Changes to a minibinder against cytidine deaminase

The target is cytidine deaminase from Cucujiformia.

Target sequence: MSSSDPTSANVVKFASLDSETQALLRQATASRLFAYCPYSKFQVGAAVATTTGAIFGGCNIENSAYTVGICAERTALAKAISEGFQSFKAVAVIGNQENVYTTPCGACRQFMSEYGNMKIFISKSDLEHVFVTDLGQLLPHQFQSPTINQ

Starting binder sequence: QNFSPLYLARLLEKLFESIEGGKEDNRGIIMVLEDAIEASRQALAEAESETEAVQRLRRNLAEAERVAAALQ

The two are predicted to dock like this:
């Protein structure tokens, strides 16, 4: 088994995380069970925490035209945004790859970046170990609007 | 944490499928099952209370209609 640890090397035990983060990860775990993934058979769950503490879960939703699919992270964020929330502090992602953490895809990283930085917690469904990072580490030199970069 | 009874029923069914097949009975799945059980107890208790309130309202409405008719 090789470690696919990103440059952060910040993997902690689930039990060491605060109760709010544990709840976020549990919601992502539950949401993963609803995945619609007949093509890959790979279930992903996600959950987003608003800055006010509300939690929204999501799962990946595949399509035979694969570019039409929606990842778990975007599903969770879309639910929260559709409920009127626009400020987020954390996202949890749950996927069961054998030797790697299931990090957000590039499209999801860009989507999340519209809302600023946020903590990102990545684990398997067993909730034993959690890779702790943030969007700034996962999307370095992100695209920024010309009105912001000056 | 505002889970609807329908969501909780579907979640429990997904959990049974995962656990019964022997594929996922790890600690995280067990935690989610325990959360779903507690949420379901709360949802059922609230539904029972609302059912009693609706029955009381139905009775009171019937009486109010009688009173209104008598005042004609």
């Amino acid at each position: 088994m090789s470690s696919s640890d990103p440059t952060s090397a910040n993997v902690v035990k689930f039990a060491s995380l605060d109760s709010e983060t544990q709840a976020l990860l549990r919601q992502a775990t539950a949401s993963r069970l609803f995945a619609y993934c007949p093509y890959s058979k790979f279930q992903v769950g996600a959950a987003v925490a608003t800055t006010t503490g509300a939690i929204f879960g999501g799962c990946n939703i595949e399509n035979s035209a694969y570019t039409v699919g929606i990842c778990a992270e975007r599903t969770a964020l879309a639910k929260a945004i559709s409920e009127g929330f626009q400020s987020f502090k954390a996202v949890a992602v749950i996927g069961n790859q054998e030797n790697v953490y299931t990090t957000p895809c590039g499209a999801c990283r860009q989507f999340m970046s519209e809302y600023g930085n946020m903590k990102i917690f990545i684990s398997k469904s067993d909730l034993e170990h959690v890779f702790v990072t943030d969007l700034g580490q996962l999307l370095p030199h992100q695209f920024q609007s010309p009105t912001i970069n000056q | 944490q505002n889970f609807s009874p329908l969501y909780l029923a579907r979640l429990l069914e997904k959990l049974f499928e995962s656990i019964e097949g022997g594929k996922e009975d790890n600690r995280g799945i067990i935690m989610v099952l325990e959360d779903a059980i507690e949420a379901s107890r709360q949802a059922l208790a609230e539904a029972e209370s609302e059912t009693e309130a609706v029955q009381r309202l139905r009775r009171n409405l019937a009486e109010a209609e009688r009173v209104a008719a008598a005042l004609q």

All structures and effects on binding described here are computed predictions, not measurements.

Variant 1. One would expect the variant with leucine 11 to methionine and glutamate 24 to lysine to bind the target more weakly than the running best, which is the starting design. In the binder's first helix, Met11 rests against the target's Ala30 and Phe34, as Leu11 does. In the following loop, Glu24 forms a salt bridge with target Arg32 and hydrogen bonds to target Asn96 and Ser125, whereas Lys24 makes no lasting contact. Binder Asn26 also loses its hydrogen bond to Ser125. A positive charge near Arg32 is a plausible cause, though the two changes are not separated. Neither is kept.

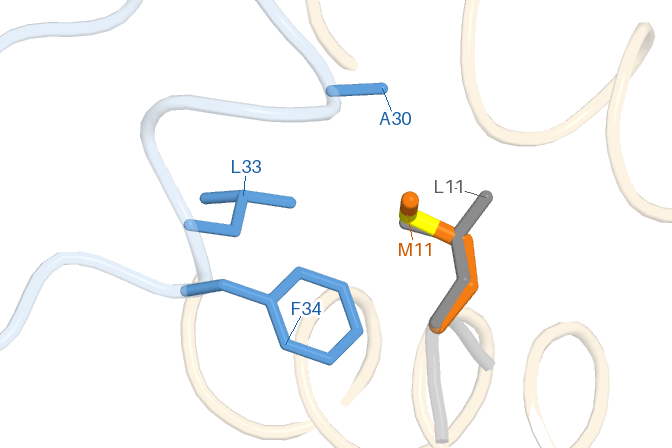
Leucine 11 to methionine, with the old side chain in gray, the new one in orange and target Ala30, Leu33 and Phe34 in blue. Only one of the repeated predictions is pictured each time, with dashes for its possible hydrogen bonds; the description keeps to bonds found in a majority of the models.

Variant 2. If the binder undergoes methionine 31 to leucine and aspartate 35 to glutamate, its complex with the target is predicted to form about as readily. Both positions lie in the second helix. Met31 touches target Phe14 and Arg26, and the shorter Leu31 retains only Phe14. Glu35, like Asp35, lies against Arg26 and pairs with its charge. A hydrophobic side chain at 31 and an acid at 35 appear to suffice, with some freedom in length. The running best stands.

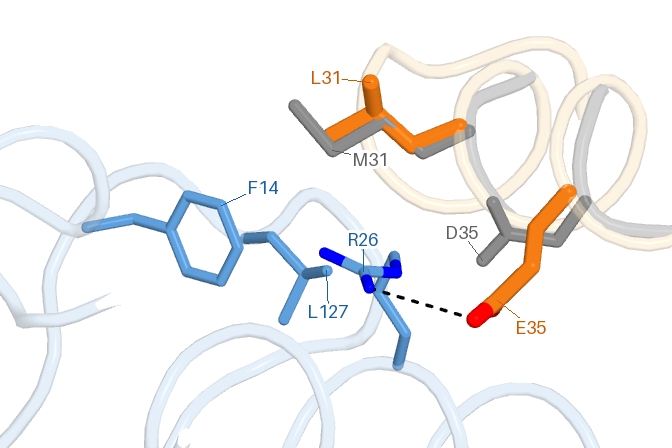
Methionine 31 to leucine and aspartate 35 to glutamate, with target Phe14, Arg26 and Leu127.

Variant 3. Two changes are made to the binder: phenylalanine 3 to leucine and glutamate 24 to phenylalanine. The predicted outcome for binding is a large improvement. Phe3, near the binder's N-terminus, lies against target Gln27, while Leu3 has no settled partner. Phe24 gives up the bonds of Glu24 to target Arg32, Asn96 and Ser125 and forms no stable replacement, and binder Tyr7 loses its hydrogen bond to Gln27. These losses do not explain the gain, but they suggest that the Glu24 network is dispensable. This variant becomes the running best.

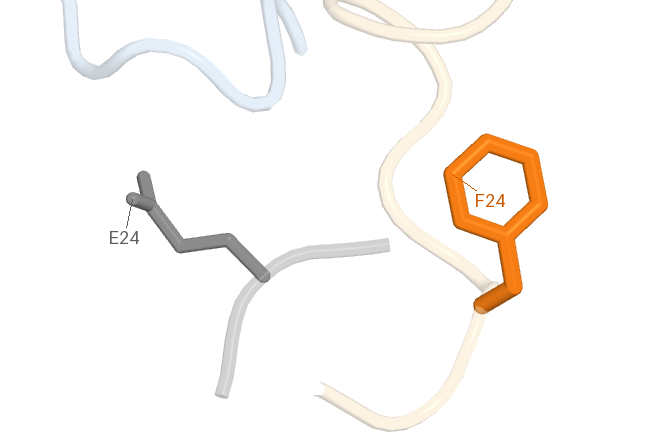
Glutamate 24 to phenylalanine, with the old binder laid onto the new pose and no target residue near enough to draw.

Variant 4. The variant with arginine 10 to glutamine, leucine 11 to isoleucine and lysine 14 to methionine is thought to leave the binder far less able to bind the target. In the running best, all three first-helix residues press on target Phe34, with Leu11 also reaching Ala30 and Lys14 reaching Leu33. The variant cannot be placed reliably on the target, so its contacts are unknown. The long stems of arginine and lysine can cover a hydrophobic surface while their charges stay in water. Altering them, or branching position 11 close to the backbone, may spoil that fit. The changes are dropped.

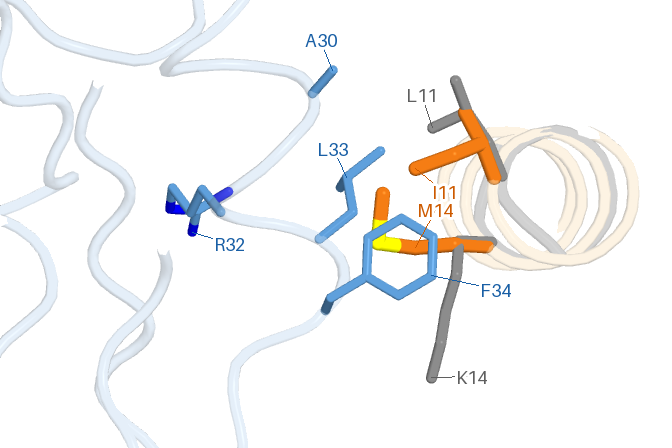
Leucine 11 to isoleucine and lysine 14 to methionine, laid onto the earlier design's pose, with target Ala30, Arg32, Leu33 and Phe34.

Variant 5. It would seem that leucine 15 to lysine, methionine 31 to isoleucine and aspartate 35 to asparagine leave predicted affinity much lower. No dependable binding arrangement emerges. Lys15 puts a charge where first-helix Leu15 meets target Leu33, Ile31 changes the shape offered to target Phe14 and Arg26, and neutral Asn35 cannot form the salt bridge with Arg26. Any of these could contribute, and none is carried forward.

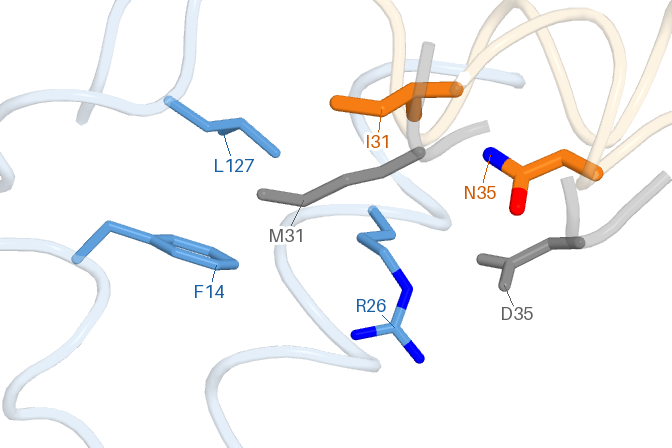
Methionine 31 to isoleucine and aspartate 35 to asparagine, laid onto the earlier design's pose, with target Phe14, Arg26 and Leu127.

Variant 6. With leucine 3 to phenylalanine, phenylalanine 24 to glutamate and glutamate 50 to aspartate, the modelled interface is likely better than that of the running best. The restored Phe3 just grazes target Gln27, and Glu24 recovers its salt bridge to target Arg32 and its hydrogen bonds to Asn96 and Ser125. Position 50, in a binder loop, has no sustained contact with the target as either acid. This variant becomes the running best. It undoes both changes of variant 3, so it differs from the start only by Asp50, and direct contacts do not account for its advantage over the start.

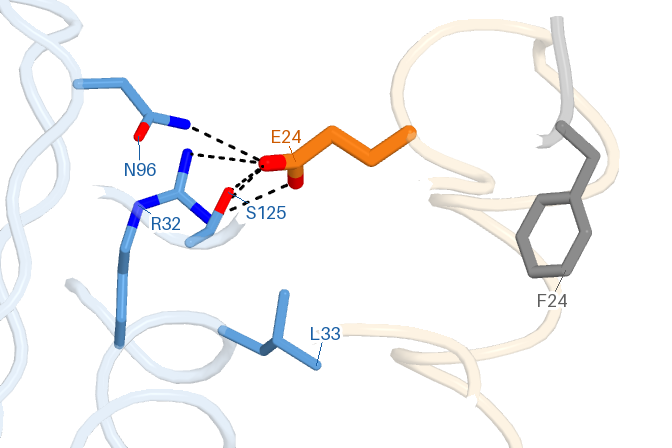
Phenylalanine 24 to glutamate, with the old binder laid onto the new pose, and target Arg32, Leu33, Asn96 and Ser125.

Variant 7. One would expect the variant with tyrosine 7 to lysine, leucine 11 to valine and leucine 15 to glutamate to bind far more weakly than the running best. The original residues line one face of the first helix, with Tyr7 on target Phe34, Leu11 on Ala30 and Phe34, and Leu15 on Leu33. The variant's position on the target is uncertain. Two new charges and a smaller central side chain probably make this face a poor match for the hydrophobic patch. The running best stands.

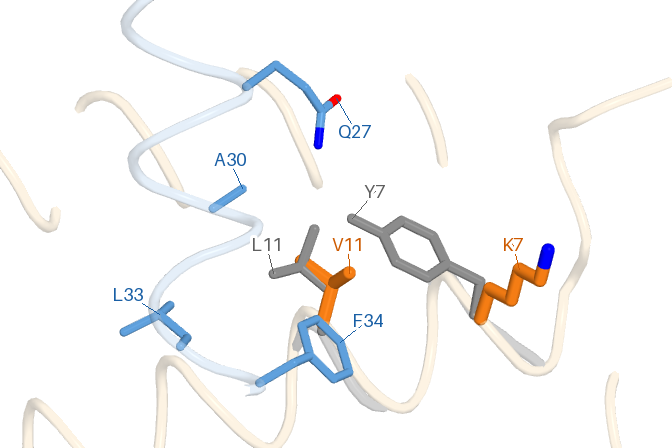
Leucine 11 to valine and tyrosine 7 to lysine, laid onto the earlier design's pose, with target Gln27, Ala30, Leu33 and Phe34.

Variant 8. If the binder undergoes asparagine 2 to arginine, aspartate 25 to serine and arginine 27 to serine, the complex is expected to form about as readily. Loop positions 2 and 25 hold no steady contact before or after. Arg27, at the start of the second helix, hydrogen bonds to the backbone of target Leu127 and forms a salt bridge with Glu128. Ser27 bonds to the backbone of target Asp126 instead. A hydrogen bond to this target loop may therefore be enough without the charge pair. The changes are not kept.

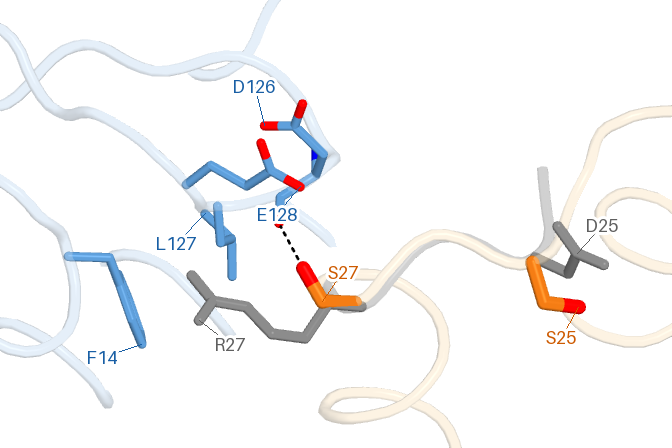
Arginine 27 to serine and aspartate 25 to serine, with target Phe14, Asp126, Leu127 and Glu128.

Variant 9. Three changes are made to the binder: tyrosine 7 to phenylalanine, glutamate 24 to glutamine and arginine 27 to methionine. The computed outcome for binding is a decline. Phe7 keeps the ring contact with target Phe34. Gln24 holds none of the Glu24 bonds, and Met27 trades the bonds to target Leu127 and Glu128 for a faint contact with Asp126. Since variant 3 fares well without Glu24, the missing hydrogen bond at 27 is a reasonable suspect, though it is not isolated. All three changes are dropped.

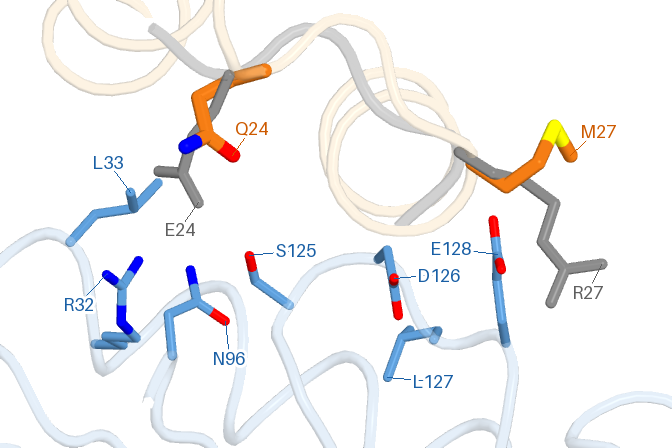
Glutamate 24 to glutamine and arginine 27 to methionine, with target Arg32, Asn96 and Ser125 through Glu128.

Variant 10. The variant with phenylalanine 3 to tyrosine, arginine 27 to tyrosine and isoleucine 29 to lysine is thought to be much less able to bind the target. Tyr3 gains a hydrogen bond to target Gln27, and binder Met31 gains contact with target Leu127. However, Tyr27 only brushes target Asp126, and binder Asn26 loses its bond to target Ser125. In the second helix, Ile29 lightly touches target Thr29, Leu33 and Ser125, of which Lys29 retains only the last. The weakened hold on the target loop seems to outweigh the additions. The running best stands.

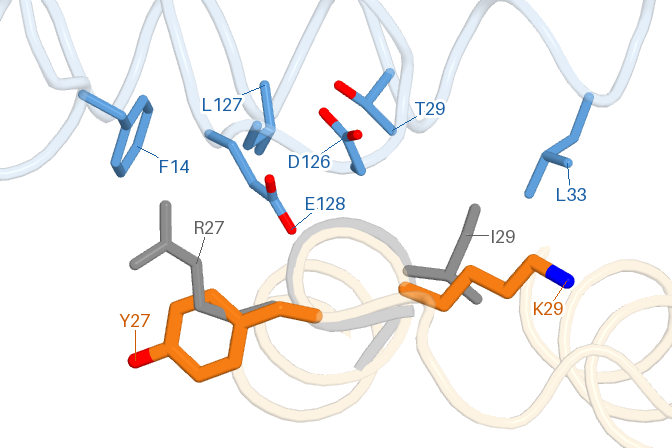
Arginine 27 to tyrosine and isoleucine 29 to lysine, with target Phe14, Thr29, Leu33 and Asp126 through Glu128.

Variant 11. It would seem that arginine 10 to valine, methionine 31 to tryptophan and valine 32 to tyrosine leave predicted affinity far lower. The variant has no trustworthy placement. In the running best, Val32 nestles against target Arg26, Thr29 and Ala30, next to where Met31 meets Phe14 and Arg26. Two large rings may not fit there, and Val10 offers much less reach toward target Phe34 than Arg10. None of the changes is kept.

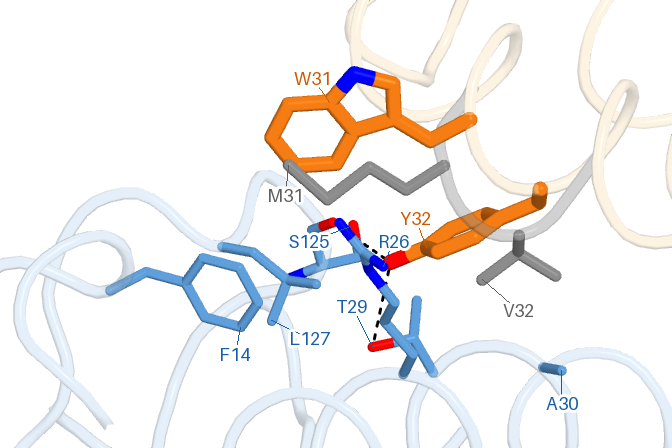
Valine 32 to tyrosine and methionine 31 to tryptophan, with target Phe14, Arg26, Thr29, Ala30, Ser125 and Leu127.

Variant 12. With serine 18 to asparagine and arginine 27 to serine, the modelled interface is likely about equal to that of the running best. First-helix position 18 skims target Leu33 either way. Ser27 again replaces the arginine's bonds with one to the backbone of target Asp126, and binder Tyr7 regains its hydrogen bond to target Gln27. This supports a small polar residue as an alternative at binder position 27. The running best is unchanged.

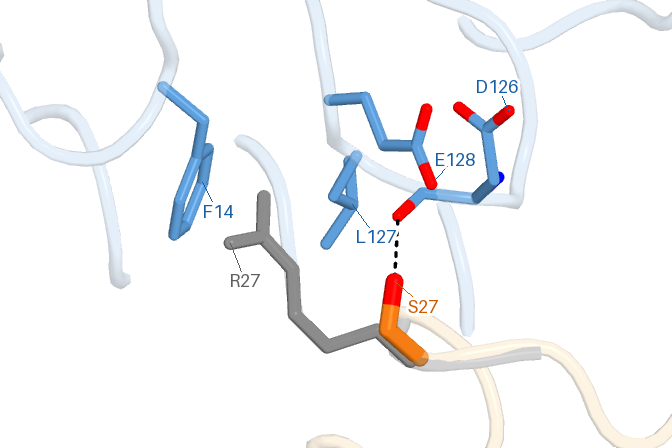
Arginine 27 to serine, with target Phe14, Asp126, Leu127 and Glu128.

Variant 13. One would expect the variant with isoleucine 29 to aspartate and aspartate 35 to proline to bind more weakly than the running best. Asp29 swaps the light contacts of Ile29 for a salt bridge with target Arg32, while binder Glu24 loses its bonds to Arg32, Asn96 and Ser125. Pro35 loses the salt bridge to target Arg26, hardly touches it and may distort the second helix. Binder Lys14 and Gly28 gain hydrogen bonds to the backbone of target Leu33 and Ser125, respectively, and Arg27 settles against target Asp126, but these additions apparently do not compensate. Both changes are dropped.

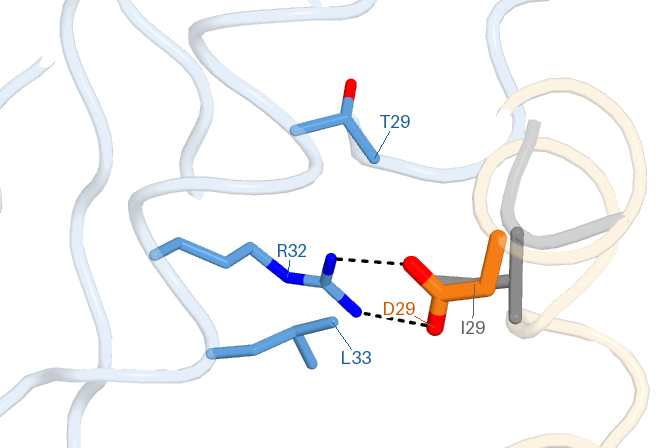
Isoleucine 29 to aspartate, with target Thr29, Arg32 and Leu33.

Variant 14. If the binder undergoes arginine 10 to tyrosine, arginine 27 to leucine and isoleucine 29 to alanine, the complex is predicted to form less readily. Tyr10 preserves the contact with target Phe34. Leu27 has no side-chain donor and merely grazes target Asp126, and Ala29 keeps only a slight touch on target Ser125. Binder Glu24 loses its hydrogen bonds to target Asn96 and Ser125, and Asn26 loses its bond to Ser125. As in variant 10, a looser grip on the target loop is a likely cause. The running best stands.

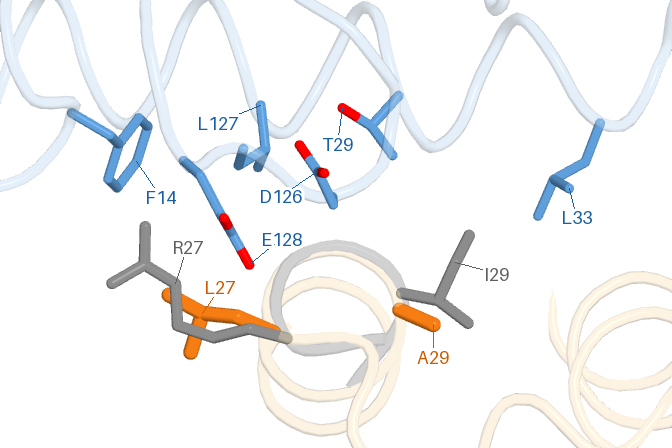
Arginine 27 to leucine and isoleucine 29 to alanine, with target Phe14, Thr29, Leu33 and Asp126 through Glu128.

Variant 15. Two changes are made to the binder: glutamine 1 to valine and lysine 14 to arginine. The predicted outcome is essentially no change in binding. Val1 loses the contact that the terminal Gln1 makes with target Phe56. Arg14 covers target Leu33 and Phe34 as Lys14 does, and adds a hydrogen bond to the Leu33 backbone. Either long basic residue seems suitable, although a small gain and loss could be cancelling. Neither change is kept.

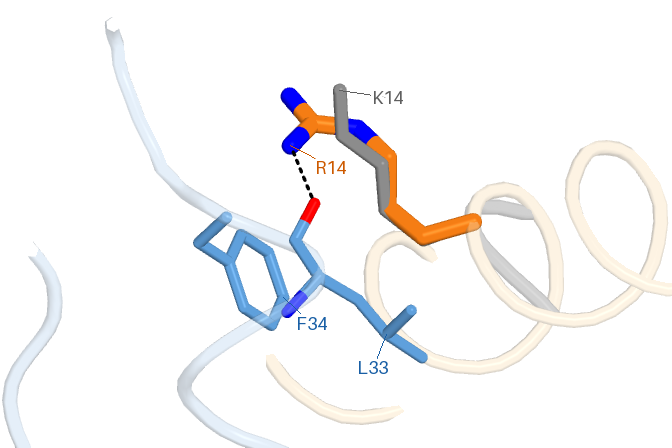
Lysine 14 to arginine, with target Leu33 and Phe34.

Variant 16. The variant with leucine 11 to lysine, leucine 15 to tyrosine and isoleucine 29 to lysine is thought to leave the binder far less able to bind. No reliable complex is modelled. Lys11 would bring a charge against target Ala30 and Phe34, while bulky Tyr15 and charged Lys29 replace aliphatic residues beside target Leu33. Disruption of this hydrophobic contact is the likely explanation, and the changes are dropped.

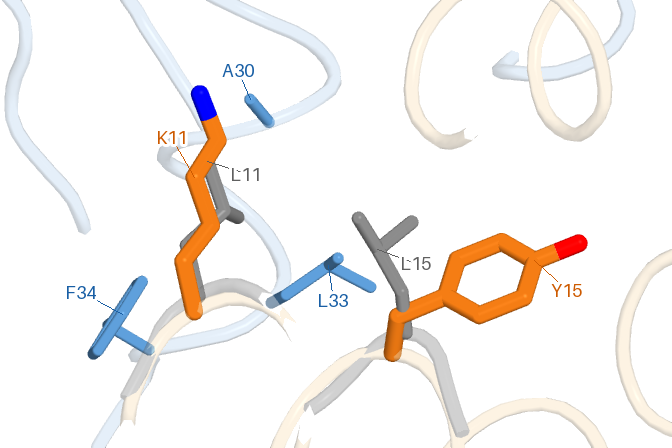
Leucine 11 to lysine and leucine 15 to tyrosine, laid onto the earlier design's pose, with target Ala30, Leu33 and Phe34.

The overall best is variant 6, with the sequence: QNFSPLYLARLLEKLFESIEGGKEDNRGIIMVLEDAIEASRQALAEAESDTEAVQRLRRNLAEAERVAAALQ

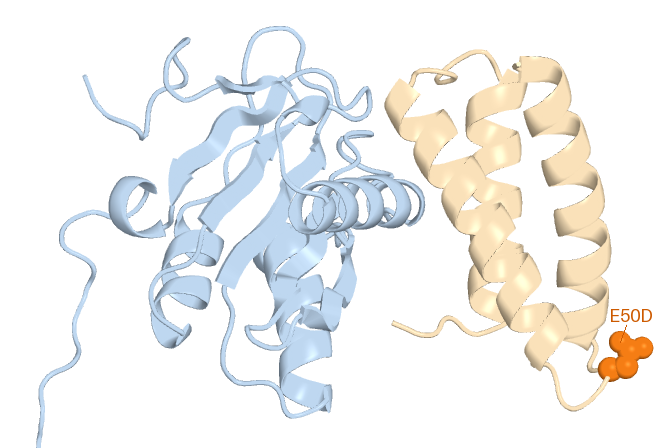
The whole final complex, with the target in pale blue, the binder in pale orange and the side chain that differs from the start as orange spheres.

This design has a confidently modelled interface and is predicted to bind far better than the start. Its only net change, glutamate 50 to aspartate, has no steady contact with the target, so the gain may be indirect or may reflect variability in the prediction. The guidance below is also tentative, because every variant combines several changes.

On the target's hydrophobic patch of Ala30, Leu33 and Phe34, the predictions favor leucines at binder positions 11 and 15, flanked by a ring at 7 and long side chains such as Arg10 and Lys14 or Arg14. Around target Phe14, Arg26, Thr29 and Ala30, they favor methionine or leucine at binder position 31, compact valine at 32 and an acid at 35 to pair with Arg26.

Along the target loop from Ser125 to Glu128, they favor hydrogen bonds from binder Asn26, the Gly28 backbone and either arginine or serine at 27. Binder Glu24 suits target Arg32, Asn96 and Ser125 but does not appear essential. Binder Ile29 is worth retaining despite its light contacts, since every variant replacing it is predicted to bind more weakly. The predictions argue against charges at binder positions 11 and 15, large rings at 31 and 32, hydrophobic or aromatic residues at 27, and loss of the acid at 35.